Designing a minibinder against a winged helix-turn-helix protein

The target is a winged helix-turn-helix domain-containing protein from Micrococcales, and the sequence used may be just one domain of it.

Target sequence: MPNWEGFMIPTLRVLDDGIVRHWREFQPLVADAARLTETQKQEMLPSGSQVKYENRIGWAVSFLTNVGALSRPKRGHYTITDAGRQLISLFPGGVRERDIRRAPGWLRGVR

The starting design is a 74-residue minibinder: NLSPKEKLRALGEKLDGKMTPEQRAEFAKYQAEILKLDDFNIFTFLYYVDHTEDPKTIIDYMASFLQEKAESAQ

Structure prediction before any mutation:
């Protein structure tokens, strides 16, 4: 199973149609885009409280929103931005946090 | 407006009455580690846990976040 960074590009590709989607709606699609097996889709965090791939997609979504590659029009709902489409173009095989944090426009100011 | 570190502290205060002594000890341990990260990482953590109010789930997310950051640093 990919680490949290390995879910970044698959998430952007699933949302590339520009439709606003709730995270419960798109997480299974991201799992398929990342080619997870059925066994991997059922793996839990050590605590047993959360599905592991959903947790990792959550970190990817949070990070991508922070750098402006996704927007959140309302709680739990996301869509891709132009910056997100640019990431797909620049890193078609995958991207890491450090590759993104050094790009122009990557961090919004703290509020 | 609160800084990311101030928001993380506020989260601990908000959950204080909802945790068992064991959960409080775990939360405090993970909170201390997350506070060592830069503001960007703290904000990423806070943003993700915003969609849950359950202390056990938040503690599990703290543990997973720290594990993911440790593995990425290797």
């Amino acid at each position: 199973m990919p680490n949290w960074e390995g879910f970044m590009i698959p998430t952007l590709r699933v949302l590339d149609d520009g439709i606003v989607r709730h995270w419960r709606e798109f997480q299974p699609l991201v799992a398929d885009a990342a080619r997870l097996t059925e066994t991997q889709k059922q793996e839990m965090l050590p605590s047993g409280s959360q599905v592991k791939y959903e947790n990792r997609i959550g970190w990817a979504v949070s990070f991508l929103t922070n750098v402006g590659a996704l927007s959140r029009p309302k709680r739990g709902h996301y869509t891709i931005t132009d910056a997100g489409r640019q990431l797909i173009s620049l890193f078609p095989g995958g991207v890491r946090e450090r590759d993104i944090r050094r790009a122009p426009g990557w961090l919004r100011g703290v509020r | 407006n609160l800084s990311p570190k101030e928001k993380l502290r506020a989260l601990g205060e908000k959950l204080d009455g909802k945790m068992t002594p064991e959960q409080r000890a775990e939360f405090a341990k993970y909170q201390a580690e997350i506070l060592k990260l830069d503001d960007f990482n703290i904000f990423t953590f806070l943003y993700y846990v915003d969609h849950t109010e359950d202390p056990k789930t938040i503690i599990d997310y703290m543990a997973s976040f720290l594990q993911e950051k440790a593995e990425s640093a290797q």

The site centers on the target helix carrying N55, R56, W59, S62, F63 and N66. Around it lie target W4, E97 and R101, also in helices, and loop residues including L45, Q50 and R72. The binder faces this surface mainly with its third and fourth helices.

All structures and effects on binding here are computed predictions, not measurements. Each design is compared with the parent sequence, meaning the best one so far, and every swap is made in the binder.

Would E68Q with S72Y disrupt binding to the target?

Result: Yes, predicted binding is severely disrupted. In the parent sequence, binder E68 on helix 4 forms a salt bridge with target R56, hydrogen-bonds to the backbone of target W4 and rests against both residues. Binder S72 only grazes the target's N-terminal end. The variant cannot be placed reliably, so its contacts are unknown. Losing the charge or adding a bulky ring could each be responsible, and both swaps are dropped.

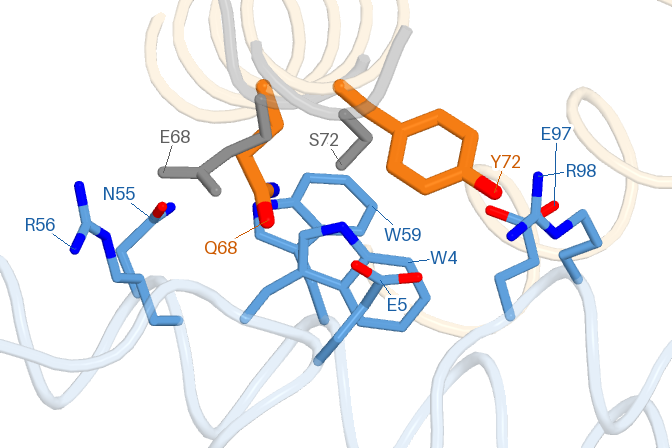
E68Q and S72Y near target W4, E5 and R56, with old side chains in gray, new ones in orange and target residues in blue. The close-ups each come from a single predicted structure, whose polar contacts are dashed; the discussion ignores those that don't recur across predictions.

Is the S3T variant worth synthesizing if my goal is tighter binding?

Result: Probably not; predicted binding looks unchanged. Binder position 3 lies in a loop and makes no lasting contact with the target as serine or threonine, so the added methyl group has little to act on. The parent sequence stays.

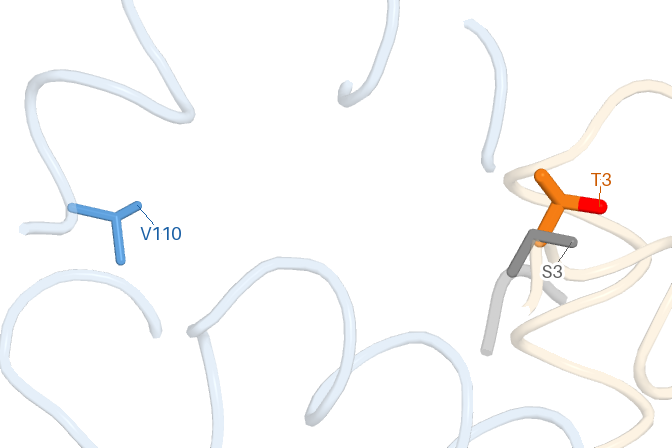
S3T, shown with target V110.

Should I expect F40I to leave binding intact, or change it?

Result: Expect a change for the better. On binder helix 3, F40 lies against target F63, N66, V67 and R101. The smaller isoleucine keeps the contacts with target F63 and R101. Elsewhere, hydrogen bonds appear from binder N41 to target E97 and from binder Y47 to target Y78, while one from binder S64 to target W59 disappears. A compact hydrophobic side chain may let the helix settle more comfortably. F40I joins the parent sequence.

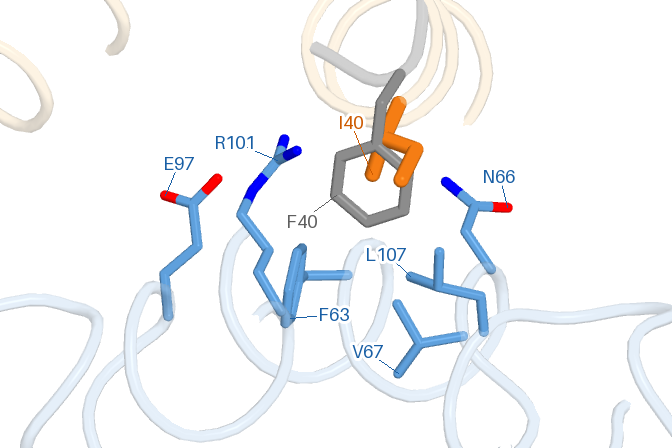
F40I beside target F63, N66, V67 and R101.

Can you tell me if I40A with F65Q compromises binding?

Result: Yes, the prediction is weaker binding. Binder A40 hydrogen-bonds through the backbone with target N66 but no longer reaches target F63 or R101. On helix 4, binder Q65 still touches target W59, though with a polar amide in place of an aromatic ring. Both swaps remove hydrophobic surface, so either could account for the decline. Neither is kept.

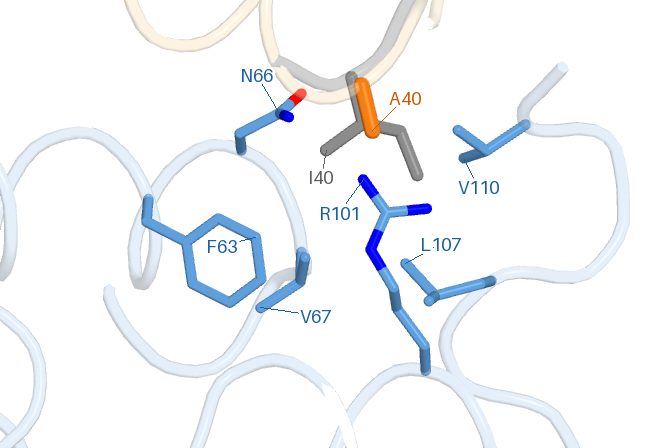
I40A, shown with target F63, N66 and R101.

Would Y61I disrupt binding?

Result: Yes, modelled binding is weaker. Binder Y61 on helix 4 spans target Q50 and W59, whereas isoleucine reaches only the tryptophan. A backbone hydrogen bond between binder T44 and target S62 also goes. The broad, flat ring probably covers this patch better than a short, branched chain, and the tyrosine stays.

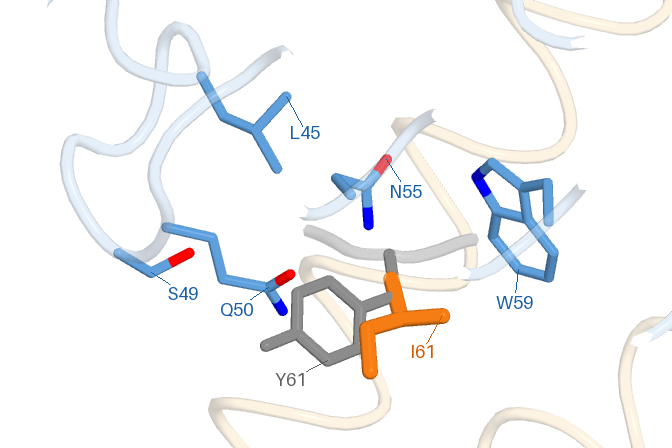
Y61I near target Q50 and W59.

Is a variant with K56N and Y61F worth making for tighter binding?

Result: Probably not; binding is predicted to be about the same. Binder K56 on helix 4 only brushes target S47, and asparagine has no consistent partner there. Binder F61 keeps the contacts with target Q50 and W59 and adds target L45. Set beside Y61I, this suggests that the ring matters more than its hydroxyl. The parent sequence is unchanged.

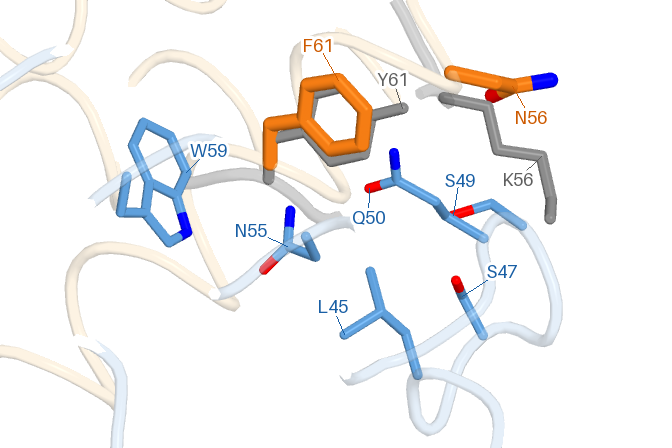
Y61F and K56N, shown with target L45, S47, Q50 and W59.

Should I expect S3T with F43L to leave binding intact, or change it?

Result: Predicted binding changes for the better. Binder T3 remains away from the interface. On helix 3, F43 rests on target N66, while leucine only skims target S62 and N66. Binder Y47 shifts onto target N66, giving up its hydrogen bonds to target R72 and Y78, and binder D50 forms a salt bridge with that arginine. Since S3T alone made little difference earlier, F43L is the likelier cause, perhaps by making room for its neighbors. Both swaps are carried forward.

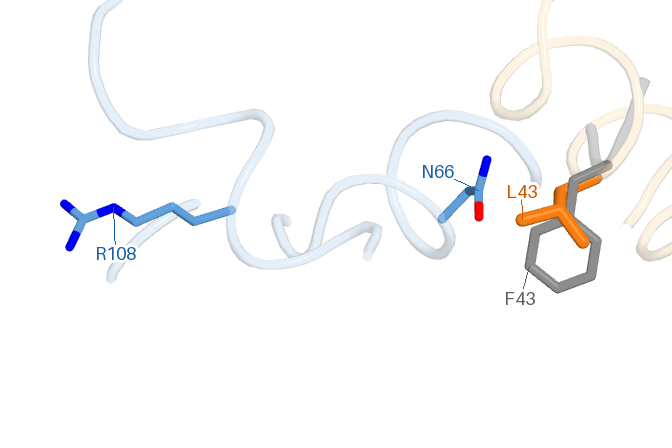
F43L, shown with target N66 and R108.

Does T44N with Y47E compromise binding?

Result: Yes, predicted binding falls sharply. Both positions are on binder helix 3. N44 keeps the threonine's contacts with target S62 and F63 and adds hydrogen bonds to them. E47 trades the tyrosine's contact with target N66 for one with target S62 and a salt bridge to target R72. Binder Y48 loses a hydrogen bond to target N55. These contacts do not explain so large a drop, although burying polar groups can cost more than their new bonds repay. Both swaps are discarded.

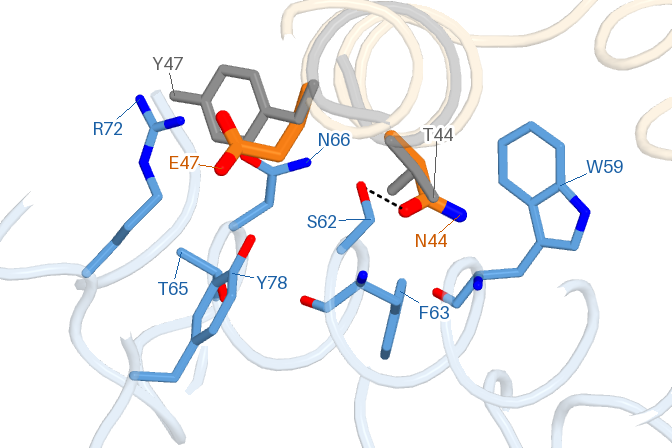
T44N and Y47E near target S62, F63, N66 and R72.

Would K69E disrupt binding?

Result: Yes, binding is expected to weaken. Binder K69 on helix 4 forms a salt bridge with target E97, and the swap puts two negative charges close together instead. Binder I40 gains contacts with target N66 and V67, but these apparently cannot offset the change from attraction to repulsion. The lysine stays.

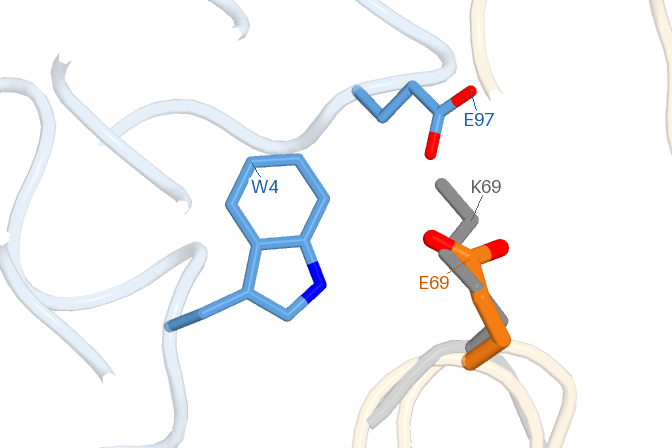
K69E, shown with target W4 and E97.

Is E68D worth synthesizing for tighter binding?

Result: No, it is predicted to bind worse. Aspartate keeps the salt bridge to target R56 and still touches target W4, but it loses the hydrogen bond to that tryptophan's backbone. Farther away, binder D50 loses its salt bridge to target R72 as binder Y47 rearranges. Charge alone seems insufficient at binder position 68, where glutamate's extra carbon probably lets it serve both partners. E68 is retained.

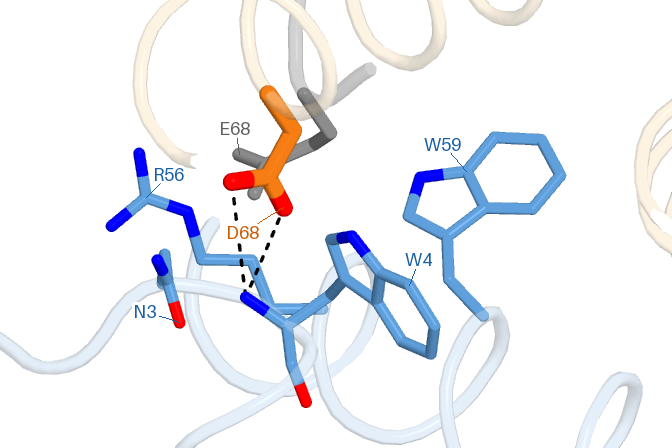
E68D near target W4 and R56.

Should I expect L43Q with Y47I to preserve binding, or change it?

Result: Expect an improvement. Where binder L43 made only glancing contact, glutamine lies against target N66 and hydrogen-bonds to it, a natural pairing of amides. Binder I47 covers target S62 as well as N66. A backbone hydrogen bond to target S62 now involves binder Y48 instead of T44. Either swap could be driving the gain, and both enter the parent sequence.

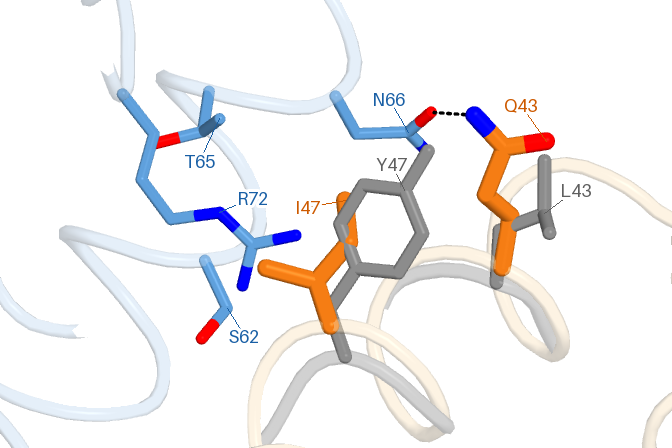
Y47I and L43Q beside target S62 and N66.

Can you tell me if T44Q compromises binding?

Result: It doesn't; it strengthens predicted binding. Binder T44 touches target S62 and F63 and hydrogen-bonds to target N66. Glutamine keeps the first two contacts, extends to target W4 and hydrogen-bonds to the backbone of target W59 instead. Binder Y48 and S72 lose hydrogen bonds elsewhere. Reach may be the advantage, since the shorter asparagine in the earlier pair made neither of these new contacts. T44Q is carried forward.

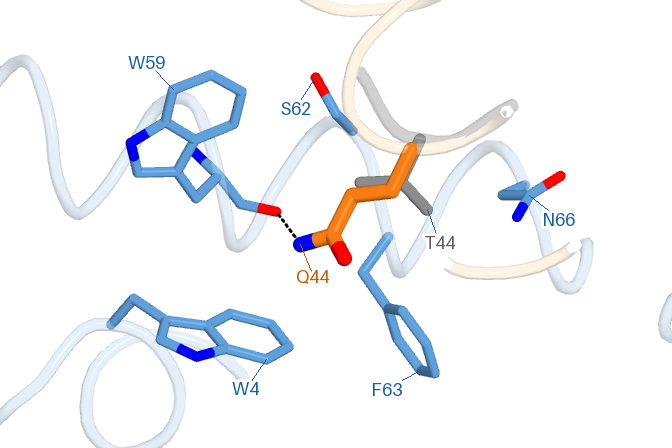
T44Q among target W4, W59, S62, F63 and N66.

Would I40A with K56P disrupt binding?

Result: Yes, computed binding declines. Binder A40 keeps the backbone hydrogen bond to target N66 but again loses touch with target F63 and R101. Binder position 56 has no regular target partner before or after, though proline could disturb helix 4. Both designs containing I40A fare worse, which points toward the alanine without isolating it. Neither swap is kept.

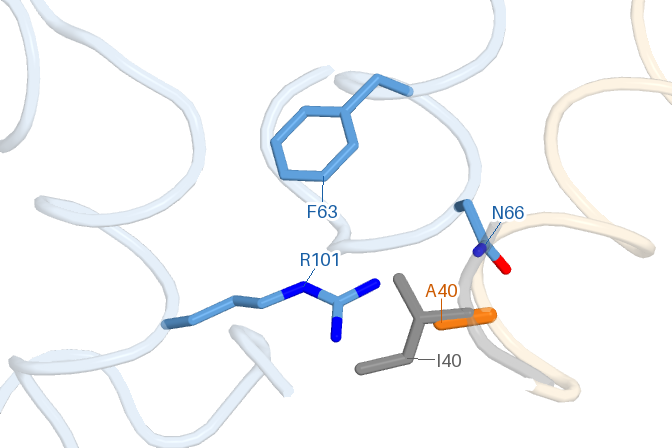
I40A beside target F63, N66 and R101.

Is I40T with I47V worth making if I want tighter binding?

Result: No, the model suggests weaker binding. Binder T40 still touches target R101 and adds a hydrogen bond to it, but loses target F63. Binder V47 keeps target S62 and no longer reaches target N66. Each swap trims a hydrophobic side chain, and the new polar contacts apparently do not compensate. Both isoleucines stay.

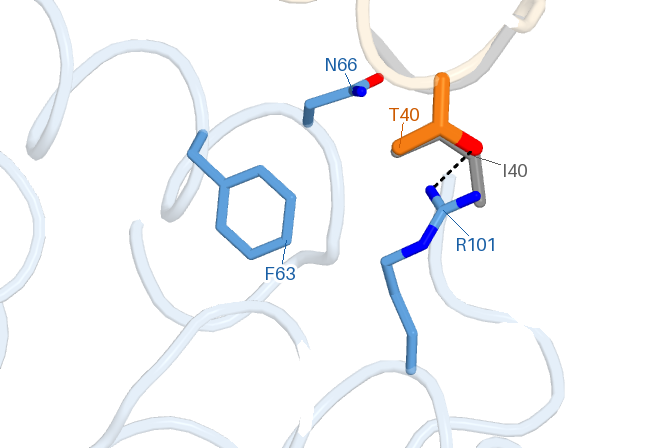
I40T, shown with target F63, N66 and R101.

Should I expect F45H to leave binding intact, or change it?

Result: Expect it to stay intact. On binder helix 3, histidine rests against target W59 as phenylalanine does, suggesting that a more polar ring can do this job. Binder I40 loses contact with target F63 while other contacts form, so that contact alone may not be decisive. With no clear gain, F45 stays.

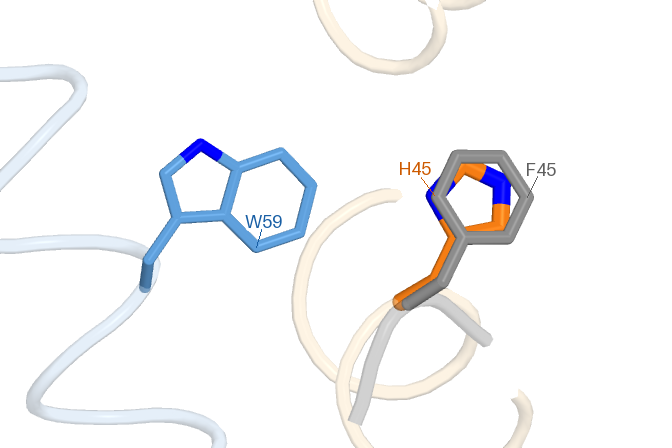
F45H beside target W59.

Does Y48L compromise binding?

Result: No, predicted binding holds about level. Leucine covers target G58 and W59 as the tyrosine does, and the backbone hydrogen bond to target S62 passes from binder position 48 to Q44. This spot on helix 3 seems to accept hydrophobic bulk with or without a ring. The parent sequence keeps Y48.

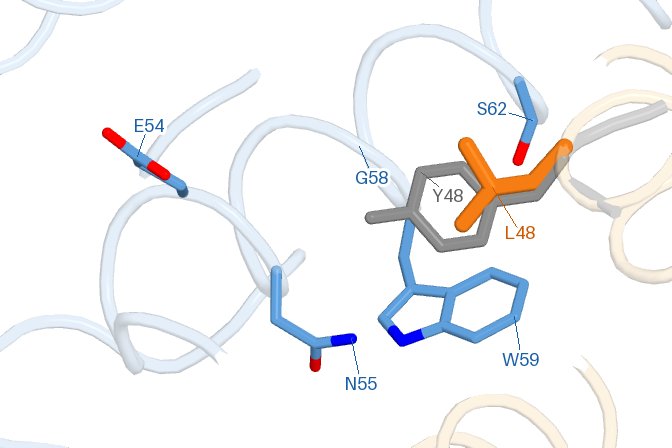
Y48L near target G58, W59 and S62.

Would E68R disrupt binding?

Result: Yes, predicted binding is much weaker. Arginine lies against target W4 and W59 but loses both the salt bridge to target R56 and the hydrogen bond to the backbone of target W4. Binder Y61 and S64 also lose contacts. A positive charge is probably a poor fit near the target's arginine, and the swap is dropped.

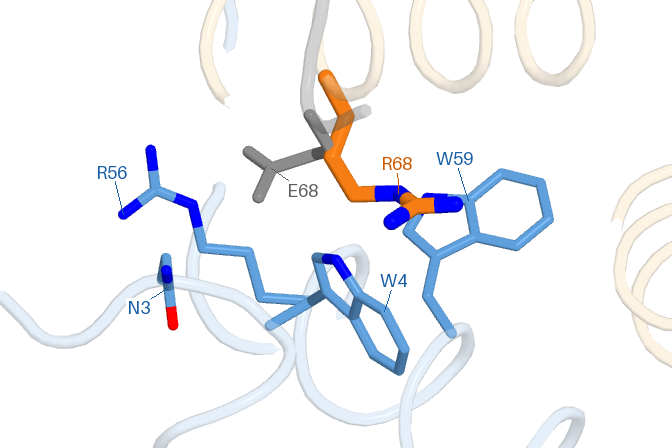
E68R near target W4, R56 and W59.

The best design overall is the one that added T44Q. Relative to the start it carries S3T, F40I, F43Q, T44Q and Y47I, and it is predicted to bind far better, with a confidently modelled interface.

Final sequence: NLTPKEKLRALGEKLDGKMTPEQRAEFAKYQAEILKLDDINIQQFLIYVDHTEDPKTIIDYMASFLQEKAESAQ

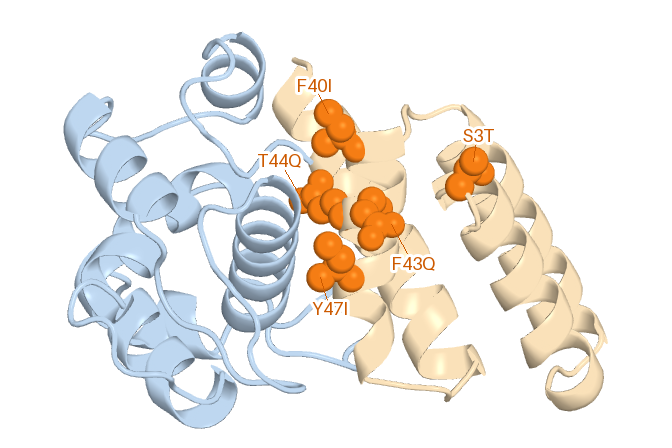
The final complex, with the target in pale blue, the binder in pale orange and the side chains that differ from the start as orange spheres.

What does this target want from a binder? On binder helix 3, the predictions favor isoleucine at 40, against target F63 and R101, and glutamine at 44, reaching target W4 and the backbone of target W59. They also favor Q43 and I47 as a pair around target N66. Target W59 is surrounded by binder positions 45, 48, 61 and 65. Histidine is tolerated at 45 and leucine at 48, while 61 appears to prefer an aromatic ring.

On binder helix 4, the predictions favor glutamate at 68 for target R56 and W4, and lysine at 69 for target E97. Binder D38 and D50 also pair with target R101 and R72, though neither was varied. The predictions argue against reversing the charge at binder 68 or 69, shortening E68, or combining T44N with Y47E. Designs with alanine or threonine at binder 40 also fare worse, although always alongside another swap. Extra hydrogen bonds and salt bridges do not by themselves ensure better predicted binding; side-chain shape and reach seem to matter as well.